User: The target is a prophage repressor: MRNLGKEELIEYLLNYAFKHGLSYILVRGEPYDPALSFKHKHKMIINTNWHNSNELPFIIGHEIGHLMLGDSGIAYWPSFSGQNSEEEEADLFSLKIIYDYSCKNGDYIQEPGTFMQSYGIPERMTAATKQLFKDNDDLI
The starting nanobody is: QVQLVESGGGLVQAEGSLRLSCLVSGDISNVLFIGWYRQAPGKQREFVARILFLGSLSYADSVRGRFTISKDNSKKTLYLQMGSLQPEDTAVYYCRLLSPGSYWGQGTQVTVSS

Here is the predicted structure of the unmutated complex.
């Protein structure tokens, strides 16, 4: 039984984008073609053929993060640790919005590793996810 | 309903300082970030500083080292301490909160004279 929750999560994320005036184009690119965000056009391009299909919801949330945060249109490049602060913020945005989605849908995952595996959260987010599960205080 | 009310703007001479405040009220939950943006005459609104949900801070390159973002949760207030102000910092400054809807304050004018 594959990924019924993944399809629902993708639909949620795309609907979130639509509600906030963001447009998107879904393309079947090459397996390593990155997603793109265009701040001034409020548009993102999502590669539905990404080599790790379980990451697709996180990638969508990352591009939404760039547009919602008002960042430059920088291509997603998950393999490099030297990403600028805009990439780190987009990753955190995606983590938070997916985590909040999981809570709304009554998922009772209390273990960070299980959450990450279930929702396609990239391994580089392990520390941020562990902190999120430990510290649930409102930002303000 | 979330409401954001900025204050602390005004006229200041170059190299001067100001502290902006943003009072947050209403039904607040699941905040992703809170921060400051600004819009100078004839320019697009730009990011200044923000605090993300895990507490990390971000600054635009143009203000890093001169501006400090902070908050006081007991007062539901976000601050922007602005130092070494230059005429280029002249703008309307906006408080913004994302939860998950996007909320903006009305803005406060900062004018830096030479």
């Amino acid at each position: 039984m594959r990924n019924l929750g993944k399809e629902e999560l993708i639909e949620y994320l795309l609907n979130y984008a639509f509600k906030h005036g963001l447009s998107y184009i879904l393309v079947r690119g090459e397996p390593y073609d990155p997603a793109l965000s265009f701040k001034h056009k409020h548009k993102m391009i999502i590669n539905t053929n990404w080599h790790n299909s379980n990451e697709l919801p996180f990638i969508i949330g990352h591009e939404i993060g760039h547009l919602m945060l008002g960042d430059s249109g920088i291509a997603y490049w998950p393999s490099f640790s030297g990403q600028n602060s805009e990439e780190e913020e987009a990753d955190l945005f995606s983590l938070k919005i997916i985590y909040d989605y999981s809570c709304k849908n009554g998922d009772y995952i209390q273990e960070p590793g299980t959450f990450m595996q279930s929702y396609g959260i990239p391994e580089r987010m392990t520390a941020a996810t562990k902190q999120l599960f430990k510290d649930n205080d409102d930002l303000i | 309903q979330v409401q954001l009310v900025e204050s602390g703007g005004g006229l200041v001479q170059a190299e001067g300082s100001l502290r902006l405040s943003c009072l947050v009220s209403g039904d607040i939950s699941n905040v992703l970030f809170i921060g400051w943006y600004r819009q100078a005459p004839g320019k697009q609104r730009e990011f200044v500083a923000r605090i993300l949900f895990l507490g990390s801070l971000s600054y635009a390159d143009s203000v890093r080292g001169r501006f400090t973002i902070s908050k006081d949760n007991s007062k539901k207030t976000l601050y922007l301490q602005m130092g070494s102000l230059q005429p280029e910092d002249t703008a309307v400054y906006y408080c913004r909160l994302l939860s998950p809807g996007s909320y903006w304050g009305q803005g406060t004018q900062v004018t830096v004279s030479s």

Model: All structures and outcomes here come from computation, not from experiment.

User: Numbering sequentially along each chain, the first step is L98->A in the binder's CDR3, where the leucine rests against target F93. What happens?

Model: The variant ranks far lower, with no reliable binding pose, so the start remains the working design. Alanine is probably too short to cover that aromatic ring.

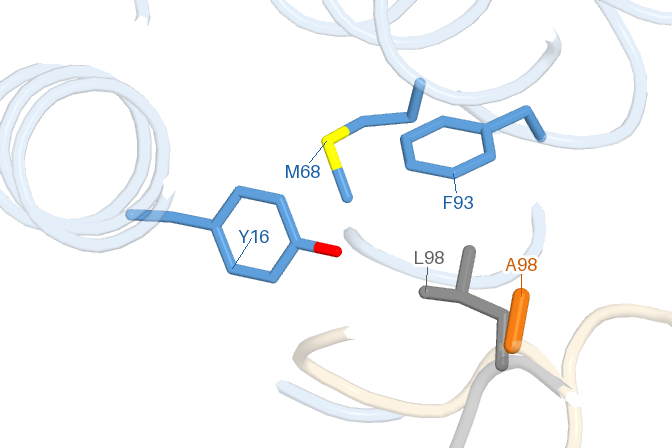
L98->A overlaid on the earlier pose near target Y16, M68 and F93, with the old side chain gray, the new one orange and target residues blue. Dashes in these pictures mark polar contacts in a single prediction; the text counts only contacts that most of the models share.

User: What about G101->S with S102->D in CDR3? Both positions graze target H20, and 102 also brushes M68.

Model: This is expected to be a much stronger binder and becomes the working design. Those contacts stay faint, while binder P100 now packs against target Y16. Serine might steady the loop, or aspartate might suit the nearby histidine, but neither replacement is tested alone.

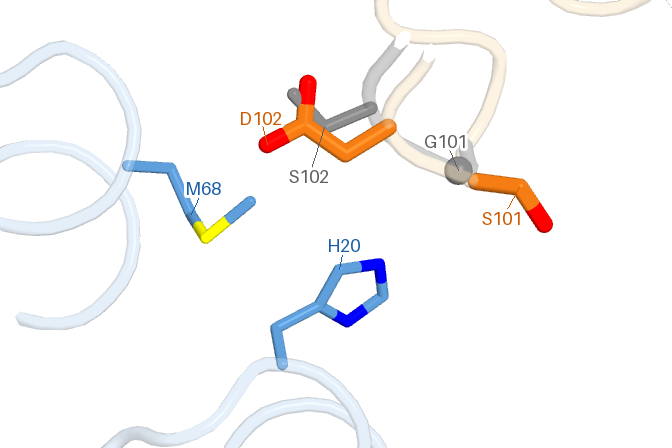
G101->S and S102->D beside target H20 and M68.

User: Next come L32->K in CDR1, L52->R in CDR2 and P100->F. L32 lies against target F93 and K96, L52 against E89 and L92, and P100 packs on Y16 and hydrogen-bonds to it through the backbone.

Model: The trio ranks far lower and is dropped. No dependable pose emerges. Putting charges into two hydrophobic contacts is a plausible cause, though the phenylalanine could contribute.

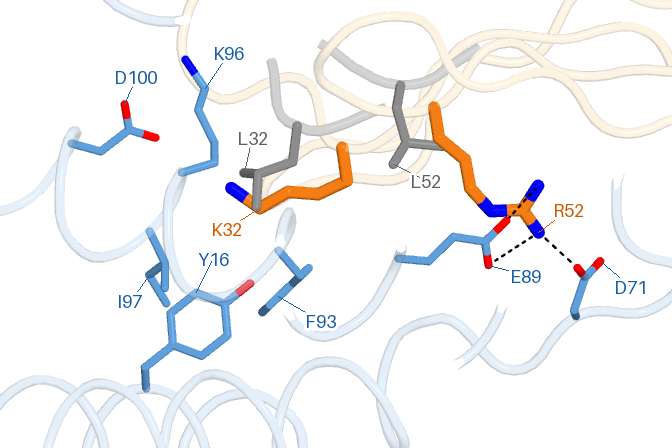
L32->K and L52->R with target residues including E89, F93 and K96.

User: And R96->N in CDR3? The arginine hydrogen-bonds to the backbone of target M68.

Model: A much weaker binder is expected, so arginine stays. Asparagine makes no lasting contact, probably for lack of reach. Binder Y37 also loses its hydrogen bond to the target's L69 backbone, and binder R50 its salt bridge to D71, suggesting that R96 supports a wider polar network.

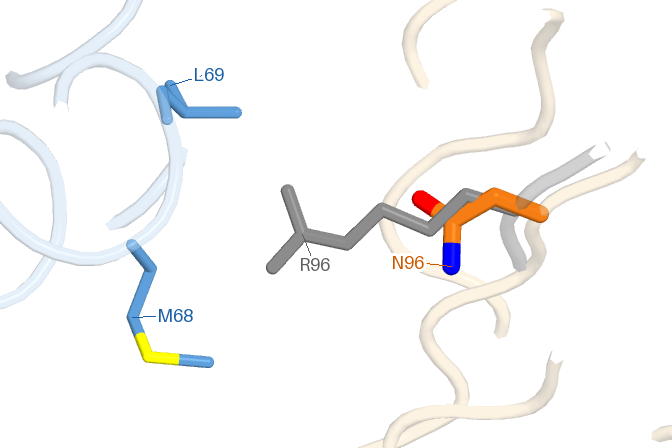
R96->N near target M68 and L69.

User: How does L52->R do alone, replacing the leucine that sits against target E89 and L92?

Model: It ranks far below the working design. Arginine forms salt bridges with target E88 and E89 but gives up L92. Exposed charge pairs compete with water and apparently cannot repay the lost hydrophobic packing.

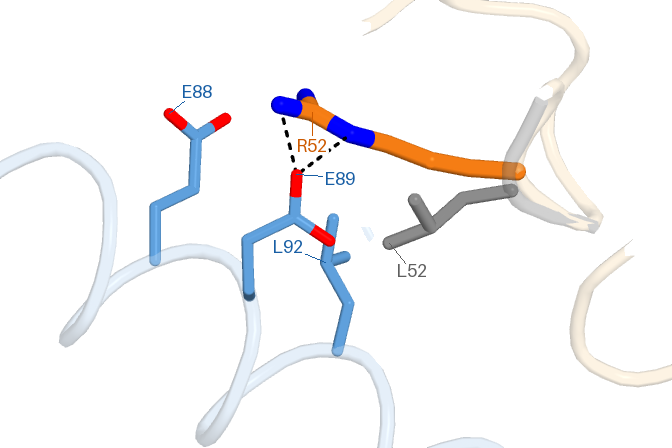
L52->R among target E88, E89 and L92.

User: What of L54->S in CDR2, where leucine meets target A128, Q131 and L132?

Model: The ranking is essentially unchanged, and leucine is kept. Serine only grazes target L92; elsewhere, binder L32 gains target I97 and binder R50 loses its bridge to D71. The packing at 54 seems dispensable.

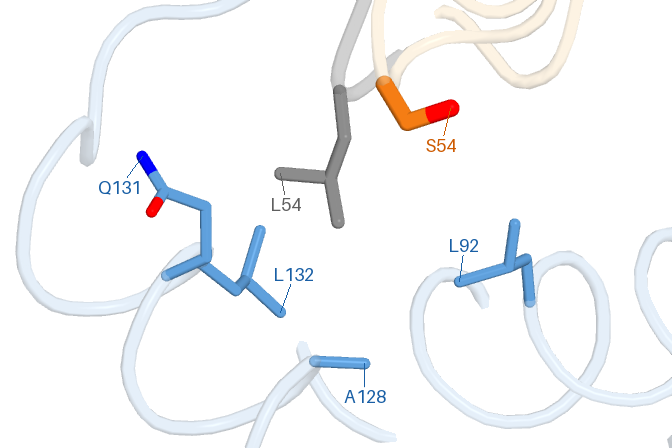
L54->S near target L92, A128, Q131 and L132.

User: Binder S58, in CDR2, hydrogen-bonds to target E89. What does S58->Y do?

Model: It is expected to be a stronger binder and is carried forward. Tyrosine lies along target S85, E88 and E89 and hydrogen-bonds to E88, although binder P100 loses its packing on Y16. The ring probably helps by covering the helix surface while its hydroxyl satisfies an acid.

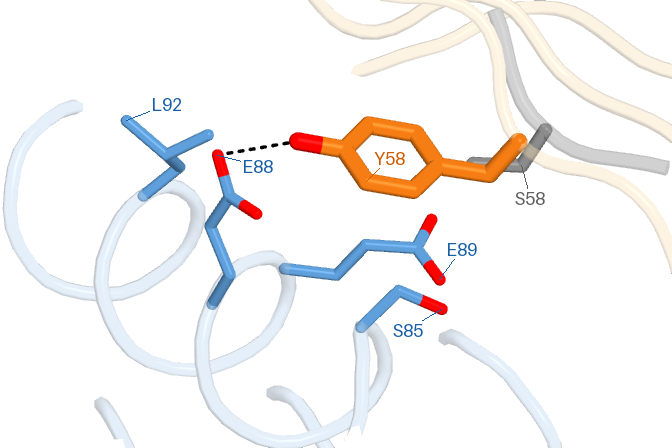
S58->Y with target S85, E88, E89 and L92.

User: Now S56->K in CDR2 with P100->Q? S56 has no consistent contact, and the P100 backbone hydrogen-bonds to target Y16 and H20.

Model: The pair ranks about level and is not adopted. K56 reaches target L92, the backbone of Q100 bonds to K19 instead, and binder N30 slips off target D100. Gains and losses may cancel.

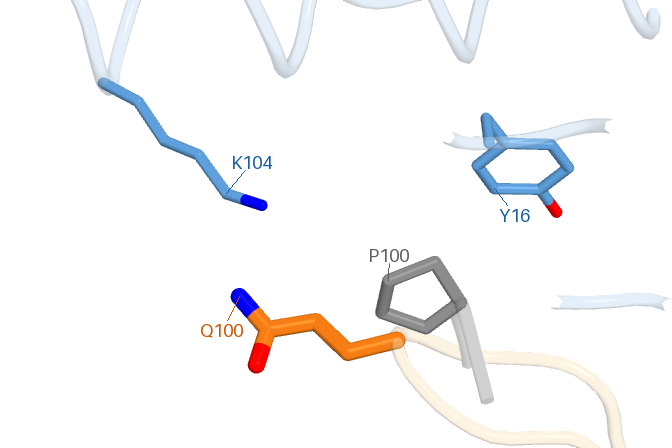
P100->Q with target Y16 and K104.

User: Consider G55->L in CDR2 with L97->I and D102->E in CDR3. The old residues only skim the target: G55 at L139, L97 at I140, and D102 at H20 and M68.

Model: Together they rank much lower and are discarded. L55 and I97 make no stable contact, and E102 merely brushes H20. Despite some new packing elsewhere, the binder's Y37 and R50 links to target L69 and D71 break. Losing glycine may strain CDR2, but the cause is not isolated.

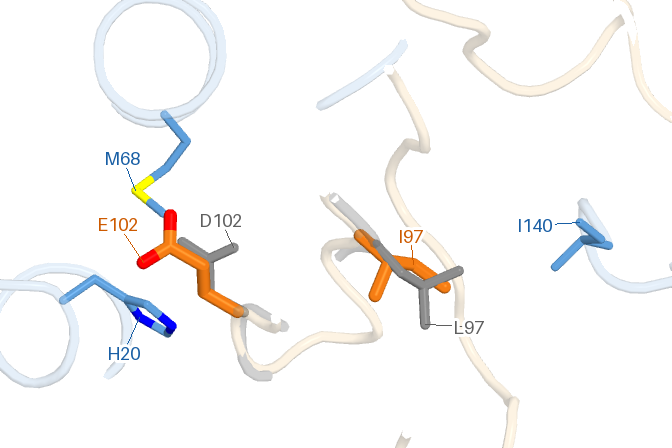
D102->E and L97->I with target H20, M68 and I140.

User: What about F33->I in CDR1, I51->F in CDR2 and L52->P? F33 touches target L69, I51 touches L139, and L52 touches E89 and L92.

Model: This is expected to be a far weaker binder, so the working design stands. The pose moves: F51 keeps L139, but I33 and P52 scarcely reach the target, and polar bonds to L69, D71 and E88 disappear. Proline could distort CDR2 and isoleucine could leave a gap, though their effects cannot be separated.

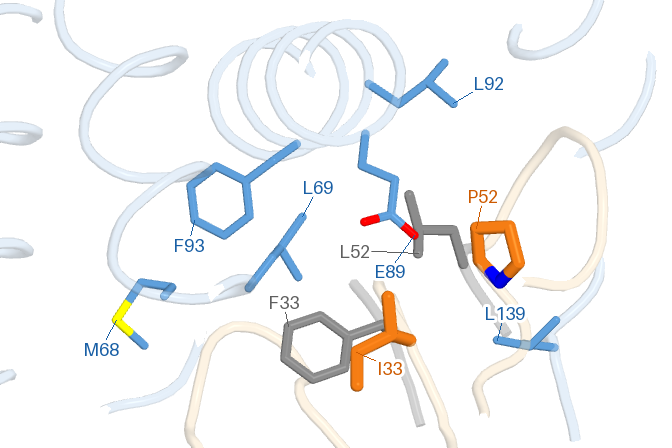
L52->P and F33->I with target residues including L69, E89 and L92.

User: And Y58->N, replacing the ring that covers target S85, E88 and E89 and hydrogen-bonds to E88?

Model: That ranks far lower, and tyrosine remains. Asparagine touches and hydrogen-bonds to E89 alone. Serine also offered that bond, so tyrosine's advantage probably lies in its breadth and its reach to E88.

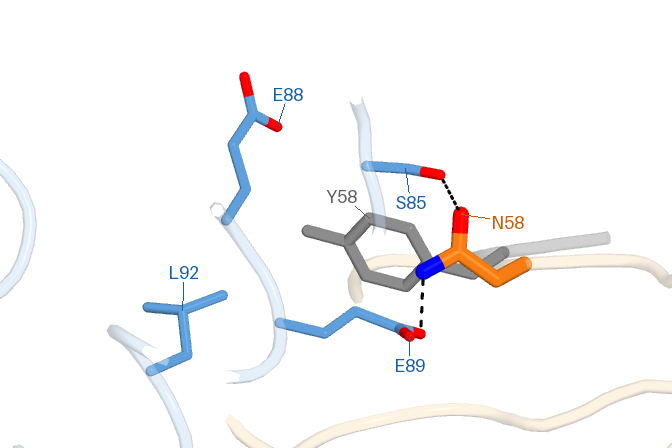
Y58->N beside target S85, E88, E89 and L92.

User: In CDR2, F53 nestles against target L92, K96 and L132. How does F53->L fare?

Model: The prediction is a much weaker binder, and it is set aside. Leucine keeps K96 and L132 but loses L92, while binder I34, I51 and N73 lose contacts with target L139. In this background, the smaller side chain may loosen the hold on the target's tail.

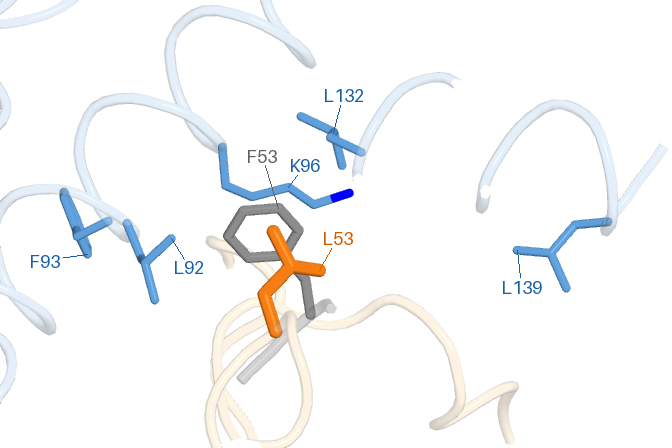
F53->L with target residues including L92, K96, L132 and L139.

User: What if F53->M joins R96->L? That replaces the same ring, plus the arginine bonded to the target's M68 backbone.

Model: The variant ranks far lower, has no trustworthy pose and is not kept. Leucine's side chain cannot donate that hydrogen bond, which fits the asparagine result, but methionine's share is unknown.

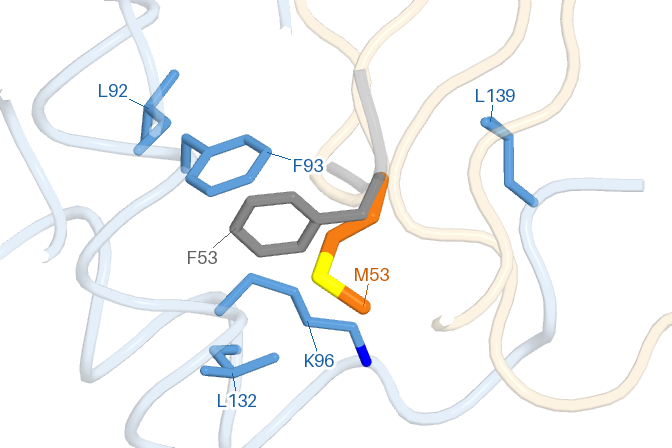
F53->M overlaid on the earlier pose near target L92, K96 and L132.

User: How about F53->L, S56->K and P100->Q together? Beforehand, F53 touches target L92, K96 and L132, S56 is free, and the P100 backbone bonds to Y16 and H20.

Model: This combination ranks higher and becomes the working design. L53 packs against target L95, K96 and L132, and K56 covers L92. Q100 hydrogen-bonds to Y12, leans on Y16, and bonds through its backbone to K19 and H20. Binder L32 and F33 gain packing, though some contacts with target L69 and L139 go.

Since F53->L alone ranks far lower and the other two together are neutral, the replacements appear to depend on each other. Perhaps lysine supplies the L92 contact that leucine gives up.

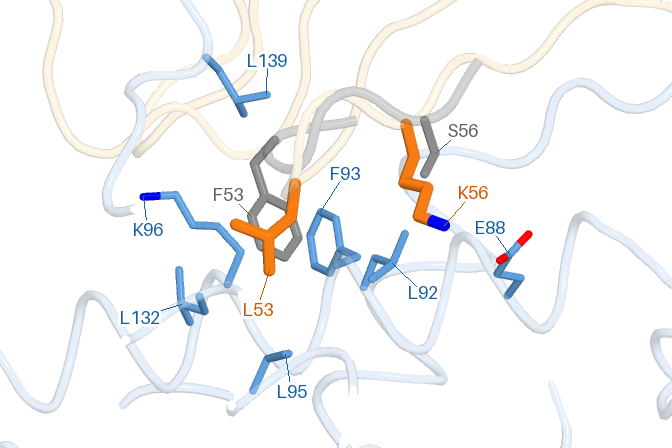
F53->L and S56->K with target residues including L92, L95, K96 and L132.

User: Next are I51->W, R96->I and L97->I. I51 now only grazes target L139, R96 bonds to the M68 backbone, and L97 brushes I140.

Model: A far weaker binder is expected, and none is retained. W51 packs on L139 and I97 still brushes I140, but I96 has no steady partner, and binder F33, I34 and Y58 each lose a contact. Losing arginine is the likeliest cause, although all three could matter.

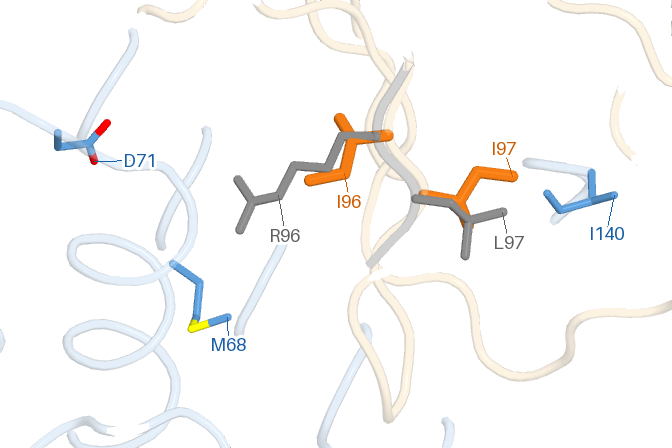
R96->I and L97->I near target M68, D71 and I140.

User: What does L97->V do, given leucine's faint contact with target I140?

Model: It ranks about the same, so leucine stays. Valine has no persistent contact; binder I34 regains target L139 while binder N73 loses I140. Position 97 seems to contribute little directly.

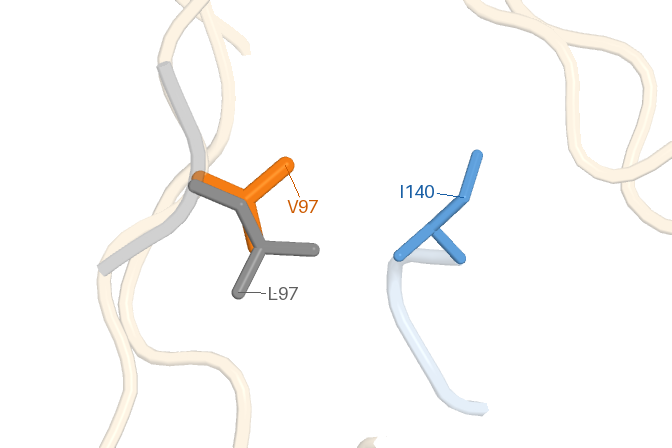
L97->V beside target I140.

User: And L54->I, where leucine rests on target A128, Q131 and L132?

Model: It ranks much lower and is dropped. Isoleucine keeps all three partners and adds a backbone hydrogen bond to target D137, so its own contacts do not explain the result. Binder F33 and L52 lose target M68 and L69, respectively. Since serine was tolerated here earlier, branching next to the backbone may be disturbing the loop.

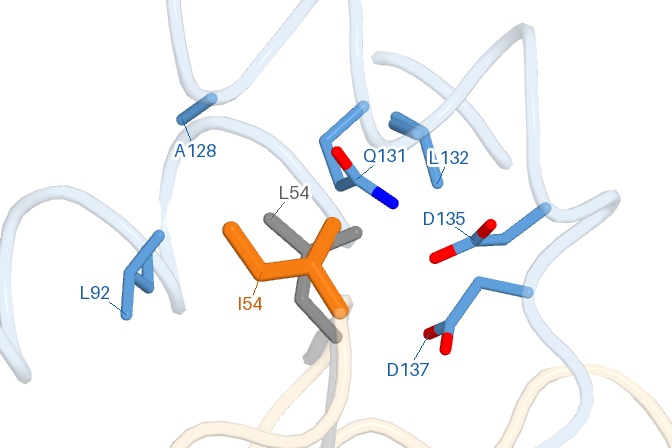
L54->I with target residues including A128, Q131, L132 and D137.

User: Which design comes out best, and what does this target want?

Model: The best carries F53->L, S56->K, S58->Y, P100->Q, G101->S and S102->D. It ranks far above the start, with a confidently predicted interface: QVQLVESGGGLVQAEGSLRLSCLVSGDISNVLFIGWYRQAPGKQREFVARILLLGKLYYADSVRGRFTISKDNSKKTLYLQMGSLQPEDTAVYYCRLLSQSDYWGQGTQVTVSS

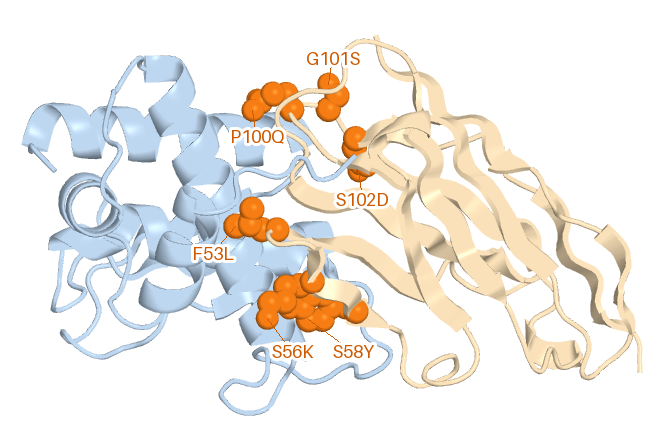
The final complex, with the target pale blue, the binder pale orange and side chains that differ from the start as orange spheres.

The predictions favor hydrophobic cover for target M68, L69, L92, F93 and L132, supplied by binder L32, F33, L52, L53 and L98. Of these, L52 and L98 have direct support from single replacements. Around that core, they favor a long hydrogen-bond donor, R96, for the target's M68 backbone, and a broad aromatic, Y58, along E88 and E89. Binder R50 pairs with target E89, and V31 and I34 hold the target's tail, though none of these three is varied.

Two sets are favored as groups: S101 with D102, and L53 with K56 and Q100. The predictions argue against shrinking 58 or 98, replacing the arginine at 96, trading leucine 52 for arginine, placing isoleucine at 54, or using leucine at 53 without its partners.